# Reading a minibinder interface on a Naegleria thioredoxin domain

How can a helical binder grip a surface made mostly of loops? The target, a thioredoxin domain-containing protein from Naegleria, mixes greasy side chains with polar groups and exposed backbone. A binder must cover the former without leaving the latter stranded from water and short of hydrogen-bond partners.

Target sequence: MSTANSSAATPPNNEPQQKVPIRWDSASTVRDALTSKSDMRMVVCCFAEPFSPISTTLARWFEEIRMGDSVTYTQIFILDPFENSQFASECGIKTSPAVVLFWDGKPVSIQRNGWDEDTKIVGVSTKENYINVIRLLREVGEEEKHPMILKVENL

Starting binder, 67 residues: MSASDELYERLLRRFEESVRAKSPEELEAFLEEFYQEIYELTRNKELKPSQYERLVELIAEVERRIA

Predicted structure:
Amino acid sequence: MSTANSSAATPPNNEPQQKVPIRWDSASTVRDALTSKSDMRMVVCCFAEPFSPISTTLARWFEEIRMGDSVTYTQIFILDPFENSQFASECGIKTSPAVVLFWDGKPVSIQRNGWDEDTKIVGVSTKENYINVIRLLREVGEEEKHPMILKVENL
Amino acid sequence: MSASDELYERLLRRFEESVRAKSPEELEAFLEEFYQEIYELTRNKELKPSQYERLVELIAEVERRIA
């Protein structure tokens, strides 16, 4: 059965430029992904407040990444930390925006310049840096070394 | 007072002055630039991570008010 586009009758939008709409996820979907026996071993959670322009810049980058083909075999979720407060707390999210990466259902510790080692990436870097972190994690994880600590030069 | 504490106080003062003085549109542009600046300062070890995170909290509070 083909997936139908339900918006075929929508009137033309006269806006000169459109931003990609952000699809906001719930913690329950992330928990399912983290406990799944899927061959998709990597999960990435972007915690972003919907009304913060800086947060939504990060969230839009992650929406673009999951819509595109810049990374593979990676489940990307975008969550409001206030709507998903228990899960955000479990991830150690005290400050948004922030990103957490999981490998085989376990959070990966990130070592980057200027910060102590932490399982969360607080703040906003660049879209390319997040793509590169995801690619590095996949490379390290697939080499059968359990990636408990990921050393990242450019973040 | 350490060098990072002096830097933090200057950043905080500039932040507070901007929040008081700027229109919402000017403030949105300022916050984006300010955010990038404090991120780079932390990456270069001029600002402590705890100071960075406090400034990020303050930015988020202002963003909620101008949204």

All structures and outcomes here come from computer prediction rather than measurement. Each step mutates the reference, meaning the best design so far, and is compared with it. Mutations are always in the binder, and target residues are labelled as such.

## Step 1: Pro49Gly

Q: Does the Pro49Gly variant hold on to the target more tightly?

A: Yes, much more tightly in the prediction. Pro49, in helix 3, rests against target Trp115. Glycine instead makes a backbone-to-backbone hydrogen bond with target Gly114, and binder Arg43 gains contact with the tryptophan. Removing the ring probably lets the two backbones approach. This variant becomes the reference.

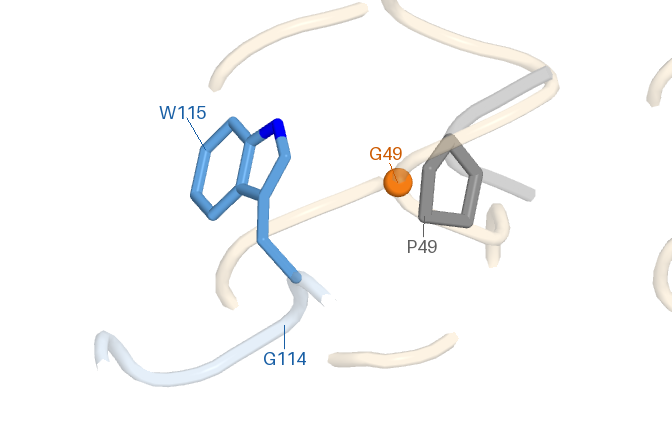
Pro49Gly beside target Gly114 and Trp115, with the old side chain gray, the new one orange and target residues blue. Dashes in these pictures mark polar contacts in a single prediction; the text counts only contacts that most of the models share.

## Step 2: Glu63Gln and Ala67Gln

Q: Could you help me understand how Glu63Gln with Ala67Gln affects recognition of the target?

A: Predicted recognition suffers badly. Glu63, in helix 3, hydrogen-bonds to target Ser52 and the backbone of target Ile54; glutamine keeps only the serine bond. Terminal Gln67 leans on target Phe51, which alanine merely grazes. A carboxylate may suit the backbone site better, though the mutations are not tested separately.

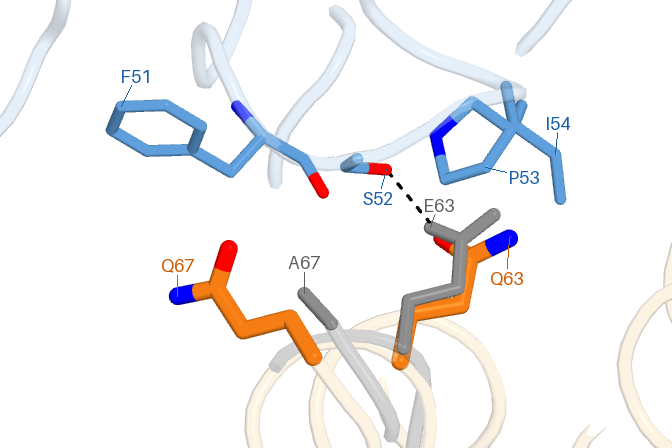
Glu63Gln and Ala67Gln with target Phe51, Ser52, Pro53 and Ile54.

## Step 3: Glu63Ala and Arg64Phe

Q: How would Glu63Ala with Arg64Phe change the interaction?

A: It is expected to weaken it greatly. Alanine cannot make Glu63's hydrogen bonds, and phenylalanine cannot replace the salt bridge from Arg64 to target Glu49. The variant has no reliable modelled placement, perhaps because two neighbouring polar anchors disappear together.

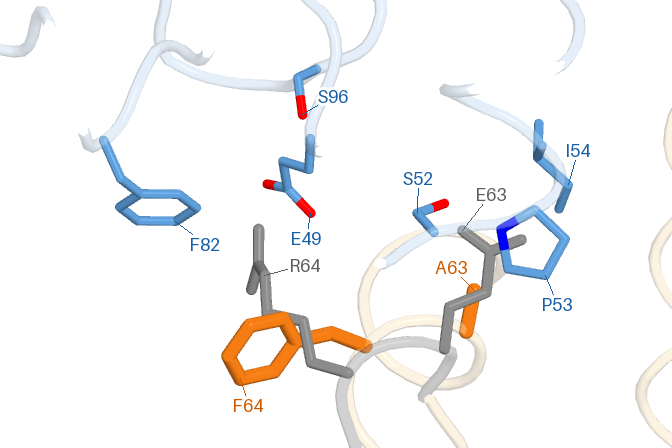
Glu63Ala and Arg64Phe with target Glu49, Ser52, Ile54 and Phe82.

## Step 4: Tyr35Phe and Arg64Phe

Q: Weaker or stronger: the binder with Tyr35Phe and Arg64Phe?

A: Weaker, by prediction. In helix 2, Phe35 keeps tyrosine's packing on target Ile54, Gly123 and Val124 but loses its hydrogen bond to the Val124 backbone. Phe64 trades the salt bridge and contact with target Phe82 for target Phe51. Either mutation could be responsible.

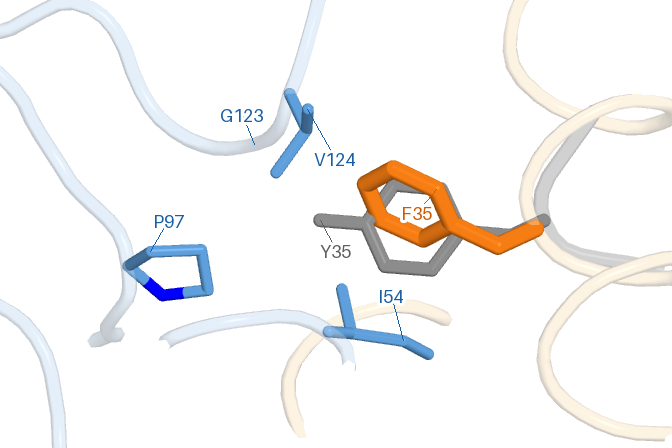
Tyr35Phe with target Ile54, Gly123 and Val124.

## Step 5: Leu12Lys and Arg43Gln

Q: Does the variant with Leu12Lys and Arg43Gln grip more tightly?

A: Seemingly yes: its predicted grip is far tighter. Position 12, in helix 1, has no steady target contact before or after. Arg43, in helix 2, touches target Trp115 and hydrogen-bonds to target Asn113 and Asn154, whereas glutamine just brushes target Leu155.

Meanwhile, binder Tyr39 loses contacts, but Tyr52 gains a bond to the target Val124 backbone, and Glu53 and Val56 gain packing. Helix 3 may settle better, although neither mutation can be credited alone. Both enter the reference.

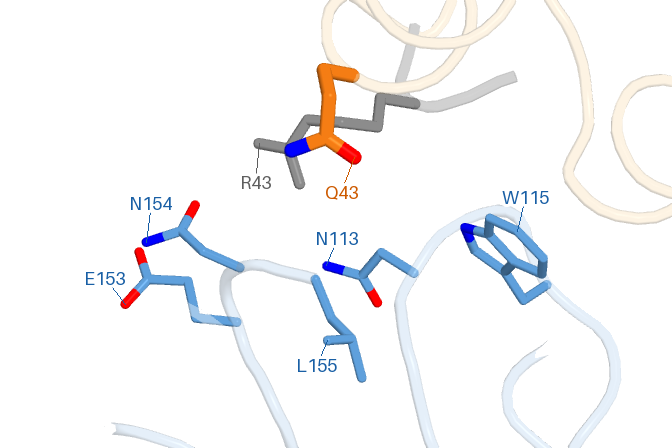
Arg43Gln with target Asn113, Trp115, Asn154 and Leu155.

## Step 6: Tyr39Leu

Q: What does Tyr39Leu do to recognition of the target?

A: Recognition falls sharply in the model. Tyr39, in helix 2, both touches and hydrogen-bonds to target Ser125. Leucine keeps the contact but cannot form the bond, suggesting that a purely greasy side chain serves this polar spot poorly.

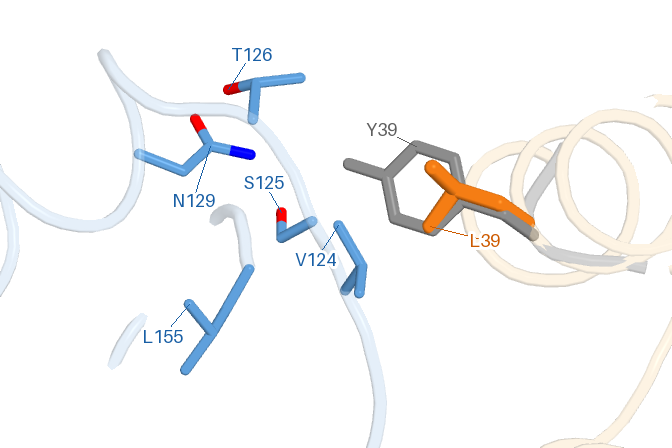
Tyr39Leu with target Val124, Ser125 and Thr126.

## Step 7: Glu53Asp

Q: How would Glu53Asp change the interaction?

A: It is predicted to weaken it. Glu53, in helix 3, lies against target Trp115 and Val122, near the like charge of target Asp118. The shorter aspartate keeps both packing partners and adds a hydrogen bond to the tryptophan, as does binder Gly49. These contacts do not explain the decline.

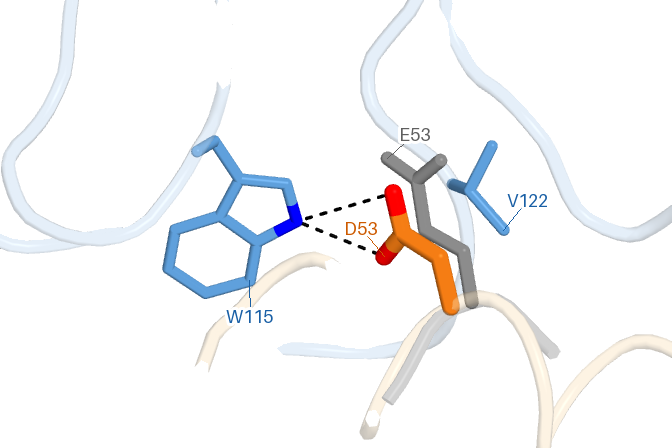
Glu53Asp with target Trp115 and Val122.

## Step 8: Tyr35His

Q: Weaker or stronger: the binder with Tyr35His?

A: Stronger, as computed. Histidine keeps contact with target Ile54 and Val124, while giving up target Gly123 and the Val124 backbone bond. Binder Tyr39 now reaches that valine, and Gln43 bonds to the target Leu155 backbone. The smaller ring may let its helix 2 neighbours fit better. His35 joins the reference.

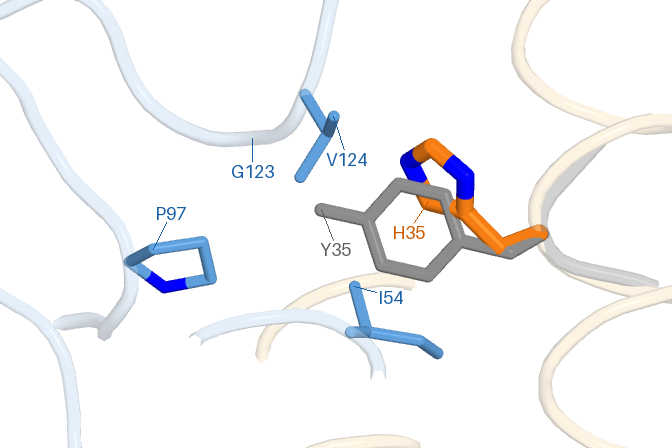
Tyr35His with target Ile54, Gly123 and Val124.

## Step 9: Leu31Tyr

Q: Does the Leu31Tyr variant hold the target more tightly?

A: Seemingly not; its modelled grip loosens greatly. Leu31, in helix 2, skims target Ile54, and tyrosine finds no steady partner. Binder Tyr39 gains contacts, while Lys45, Glu53 and Val56 each lose one. The bulky ring may disturb how the helices sit.

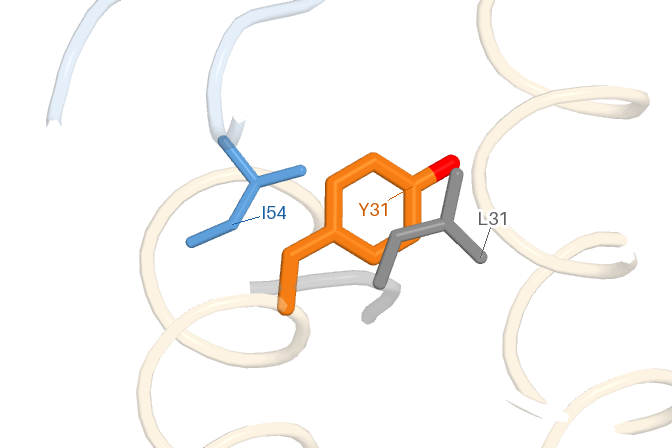
Leu31Tyr beside target Ile54.

## Step 10: Lys45Gln and Tyr52Pro

Q: Can you explain the effect of Lys45Gln with Tyr52Pro on recognition?

A: Predicted recognition suffers. Lys45, in the loop between helices 2 and 3, bonds to the target Asn113 backbone, while glutamine only grazes that region. Pro52 still touches target Trp115 but loses tyrosine's contacts with target Gly123 and Val124. Gly49's backbone bond also goes. Proline may distort helix 3, though its share of the loss is unknown.

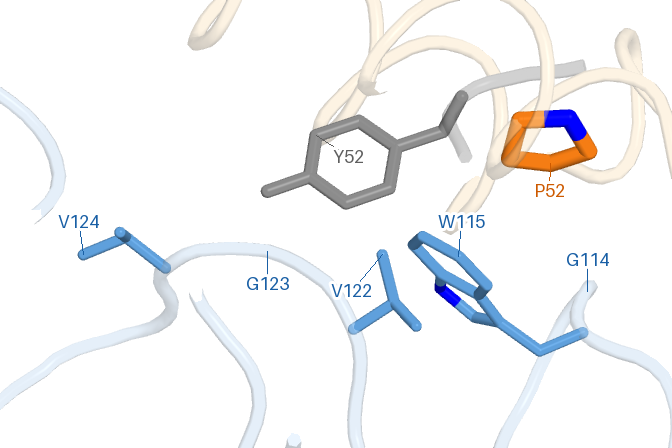
Tyr52Pro with target Trp115, Gly123 and Val124.

## Step 11: Thr42Arg

Q: How would Thr42Arg change the interaction?

A: The model has it weakening greatly. Thr42, in helix 2, sits against target Trp115. Arginine retains that contact and bonds to the target Asn113 backbone, but binder Lys45 loses its own bond there and Gln43 loses its bond to target Leu155. The long side chain seems to displace its neighbours.

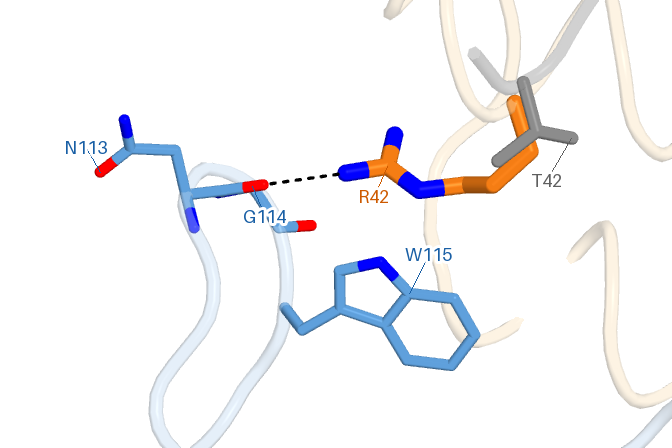
Thr42Arg with target Asn113, Gly114 and Trp115.

## Step 12: Tyr52Phe

Q: Weaker or stronger: the binder with Tyr52Phe?

A: Neither; predicted binding is about the same. Phenylalanine preserves the packing on target Trp115 and Gly123. The hydroxyl's bond to the target Val124 backbone disappears, but binder His35 picks one up there. The ring probably matters more than the hydroxyl. The reference keeps Tyr52.

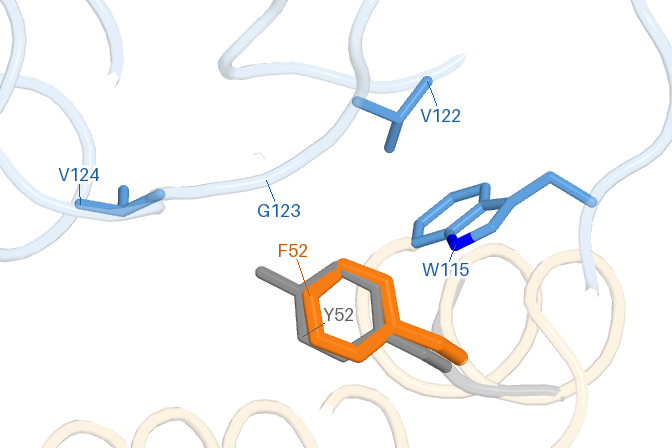
Tyr52Phe with target Trp115, Gly123 and Val124.

## Step 13: Tyr39Leu

Q: With His35 now present, does the Tyr39Leu variant grip more tightly?

A: Seemingly not; the predicted grip is again far looser. Here Tyr39 spans target Val124, Ser125 and Thr126 and bonds to the serine. Leucine barely reaches the first two. Both tests suggest a need for tyrosine's reach, its hydroxyl, or both.

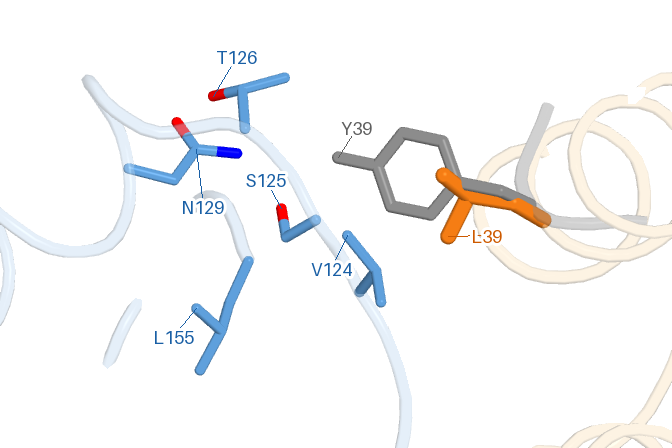
Tyr39Leu with target Val124, Ser125, Thr126 and Leu155.

## Step 14: Val56Asn and Arg64Thr

Q: How do Val56Asn and Arg64Thr together affect recognition?

A: Computed recognition drops steeply. Val56, in helix 3, nestles against target Thr95, Val122 and Gly123. Asparagine swaps this packing for hydrogen bonds to target Thr95 and the Ser96 backbone. Thr64 has no steady contact, forfeiting the salt bridge to target Glu49. The new bonds apparently cannot repay the combined losses.

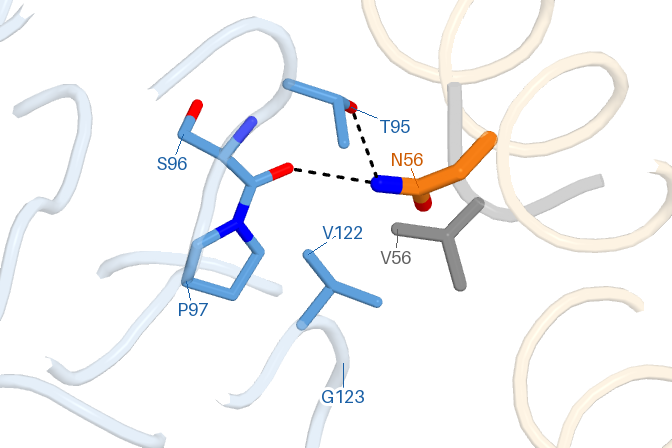
Val56Asn with target Thr95, Ser96, Val122 and Gly123.

## Step 15: Gly49Tyr

Q: How would Gly49Tyr change the interaction?

A: It would weaken it, according to the prediction. Tyrosine bonds to target Arg112 and the Val122 backbone, but glycine's bond to target Gly114 is gone. Binder Thr42 and Lys45 also lose their hold on that loop. As with proline, added bulk probably prevents a close approach.

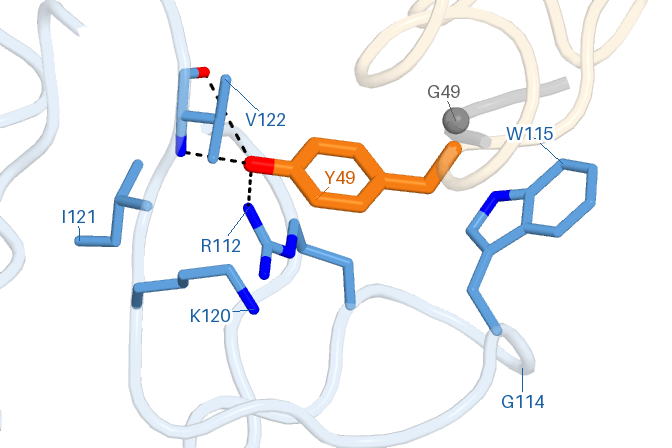
Gly49Tyr with target Arg112, Gly114, Trp115 and Val122.

## Step 16: Leu31Phe and Glu53Gln

Q: Weaker or stronger: the binder with Leu31Phe and Glu53Gln?

A: Weaker in the model. Like leucine, Phe31 only skims target Ile54. Gln53 keeps the packing on target Trp115 and Val122 and removes the like charge near target Asp118. Binder Val56, however, loses contact with target Thr95 and Val122. That may outweigh any charge relief, and either mutation could cause it.

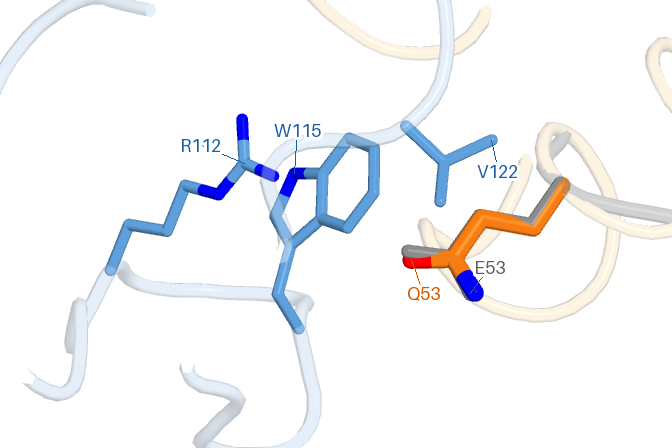
Glu53Gln with target Arg112, Trp115 and Val122.

## Step 17: Tyr39Phe and Glu63Lys

Q: Does the variant with Tyr39Phe and Glu63Lys hold on more tightly?

A: Seemingly not; predicted binding is far poorer, with no trustworthy arrangement of the complex. Phenylalanine lacks a hydroxyl for target Ser125, and lysine reverses the charge facing target Ser52 and Ile54. Both are plausible causes, and this step cannot separate them.

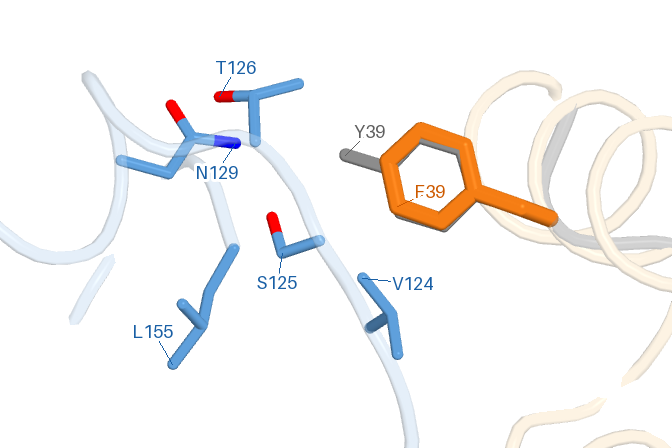
Tyr39Phe, laid onto the earlier design's pose, with target Val124, Ser125 and Thr126.

## Step 18: Glu53Ile and Val56Ser

Q: What is the effect of Glu53Ile with Val56Ser on recognition?

A: Predicted recognition suffers severely, and the binder's position is again uncertain. Isoleucine puts a branched, nonpolar group where glutamate meets target Trp115, while serine shrinks the side chain against target Thr95, Val122 and Gly123. Together they may spoil helix 3's fit.

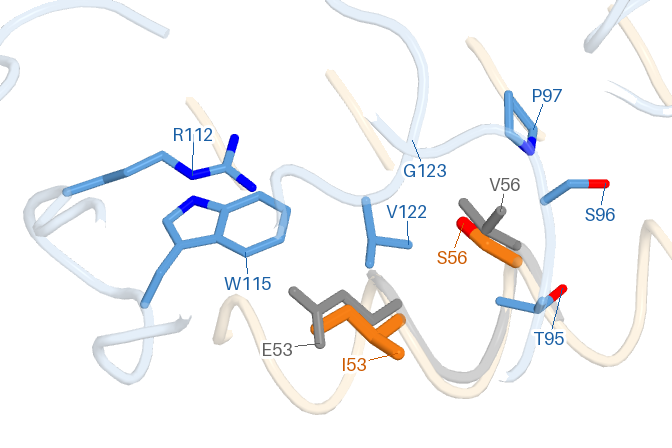
Glu53Ile and Val56Ser with target Thr95, Trp115, Val122 and Gly123.

## Step 19: Glu28Val

Q: How would Glu28Val change the interaction?

A: It likely wouldn't change it, judging by the prediction. Glu28, in helix 2, rests on target Pro53, which valine only brushes. This contact seems to contribute little, and the reference stands.

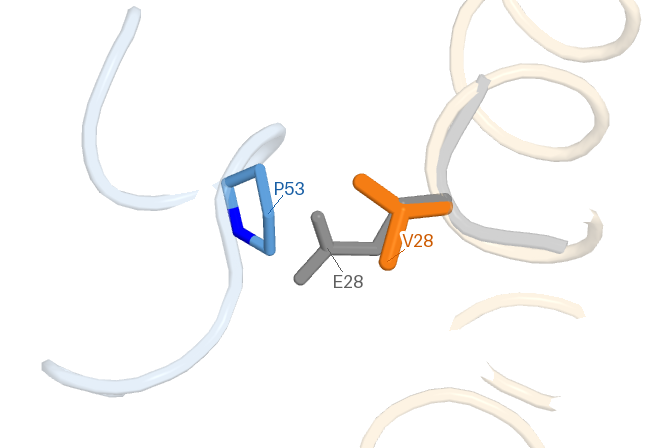
Glu28Val beside target Pro53.

## The final design

The best design is the reference from step 8, carrying Leu12Lys, Tyr35His, Arg43Gln and Pro49Gly. It is predicted to bind far better than the starting binder, with a confidently modelled interface.

Final sequence: MSASDELYERLKRRFEESVRAKSPEELEAFLEEFHQEIYELTQNKELKGSQYERLVELIAEVERRIA

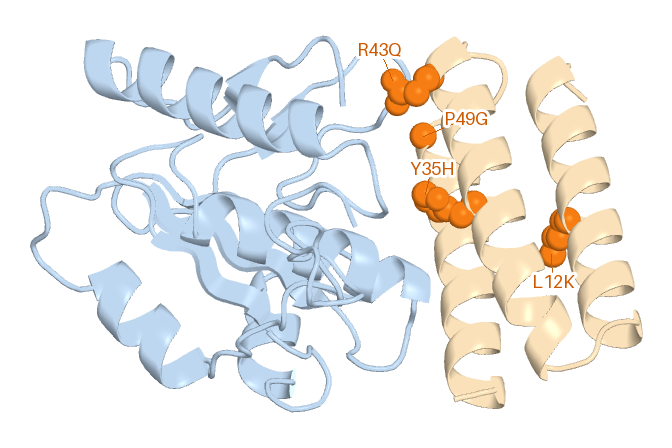
The final complex, with the target pale blue, the binder pale orange and side chains that differ from the start as orange spheres.

## What this target wants

Around target Gly114 and Trp115, the predictions favor a close fit: glycine at binder position 49, compact threonine at 42, an aromatic ring at 52 and glutamate over aspartate at 53. Along target Val124 and Ser125, they favor histidine at 35 and tyrosine at 39. Gln43 is favored together with Lys12.

Designs also fare better when they keep nonpolar Val56 against target Val122, Glu63 bonded to target Ser52 and Ile54, and Arg64 paired with target Glu49, although this evidence comes from paired mutations.

The predictions discourage bulk at binder positions 31, 42 and 49, leucine at 39, and new hydrogen bonds gained at the expense of the surrounding fit.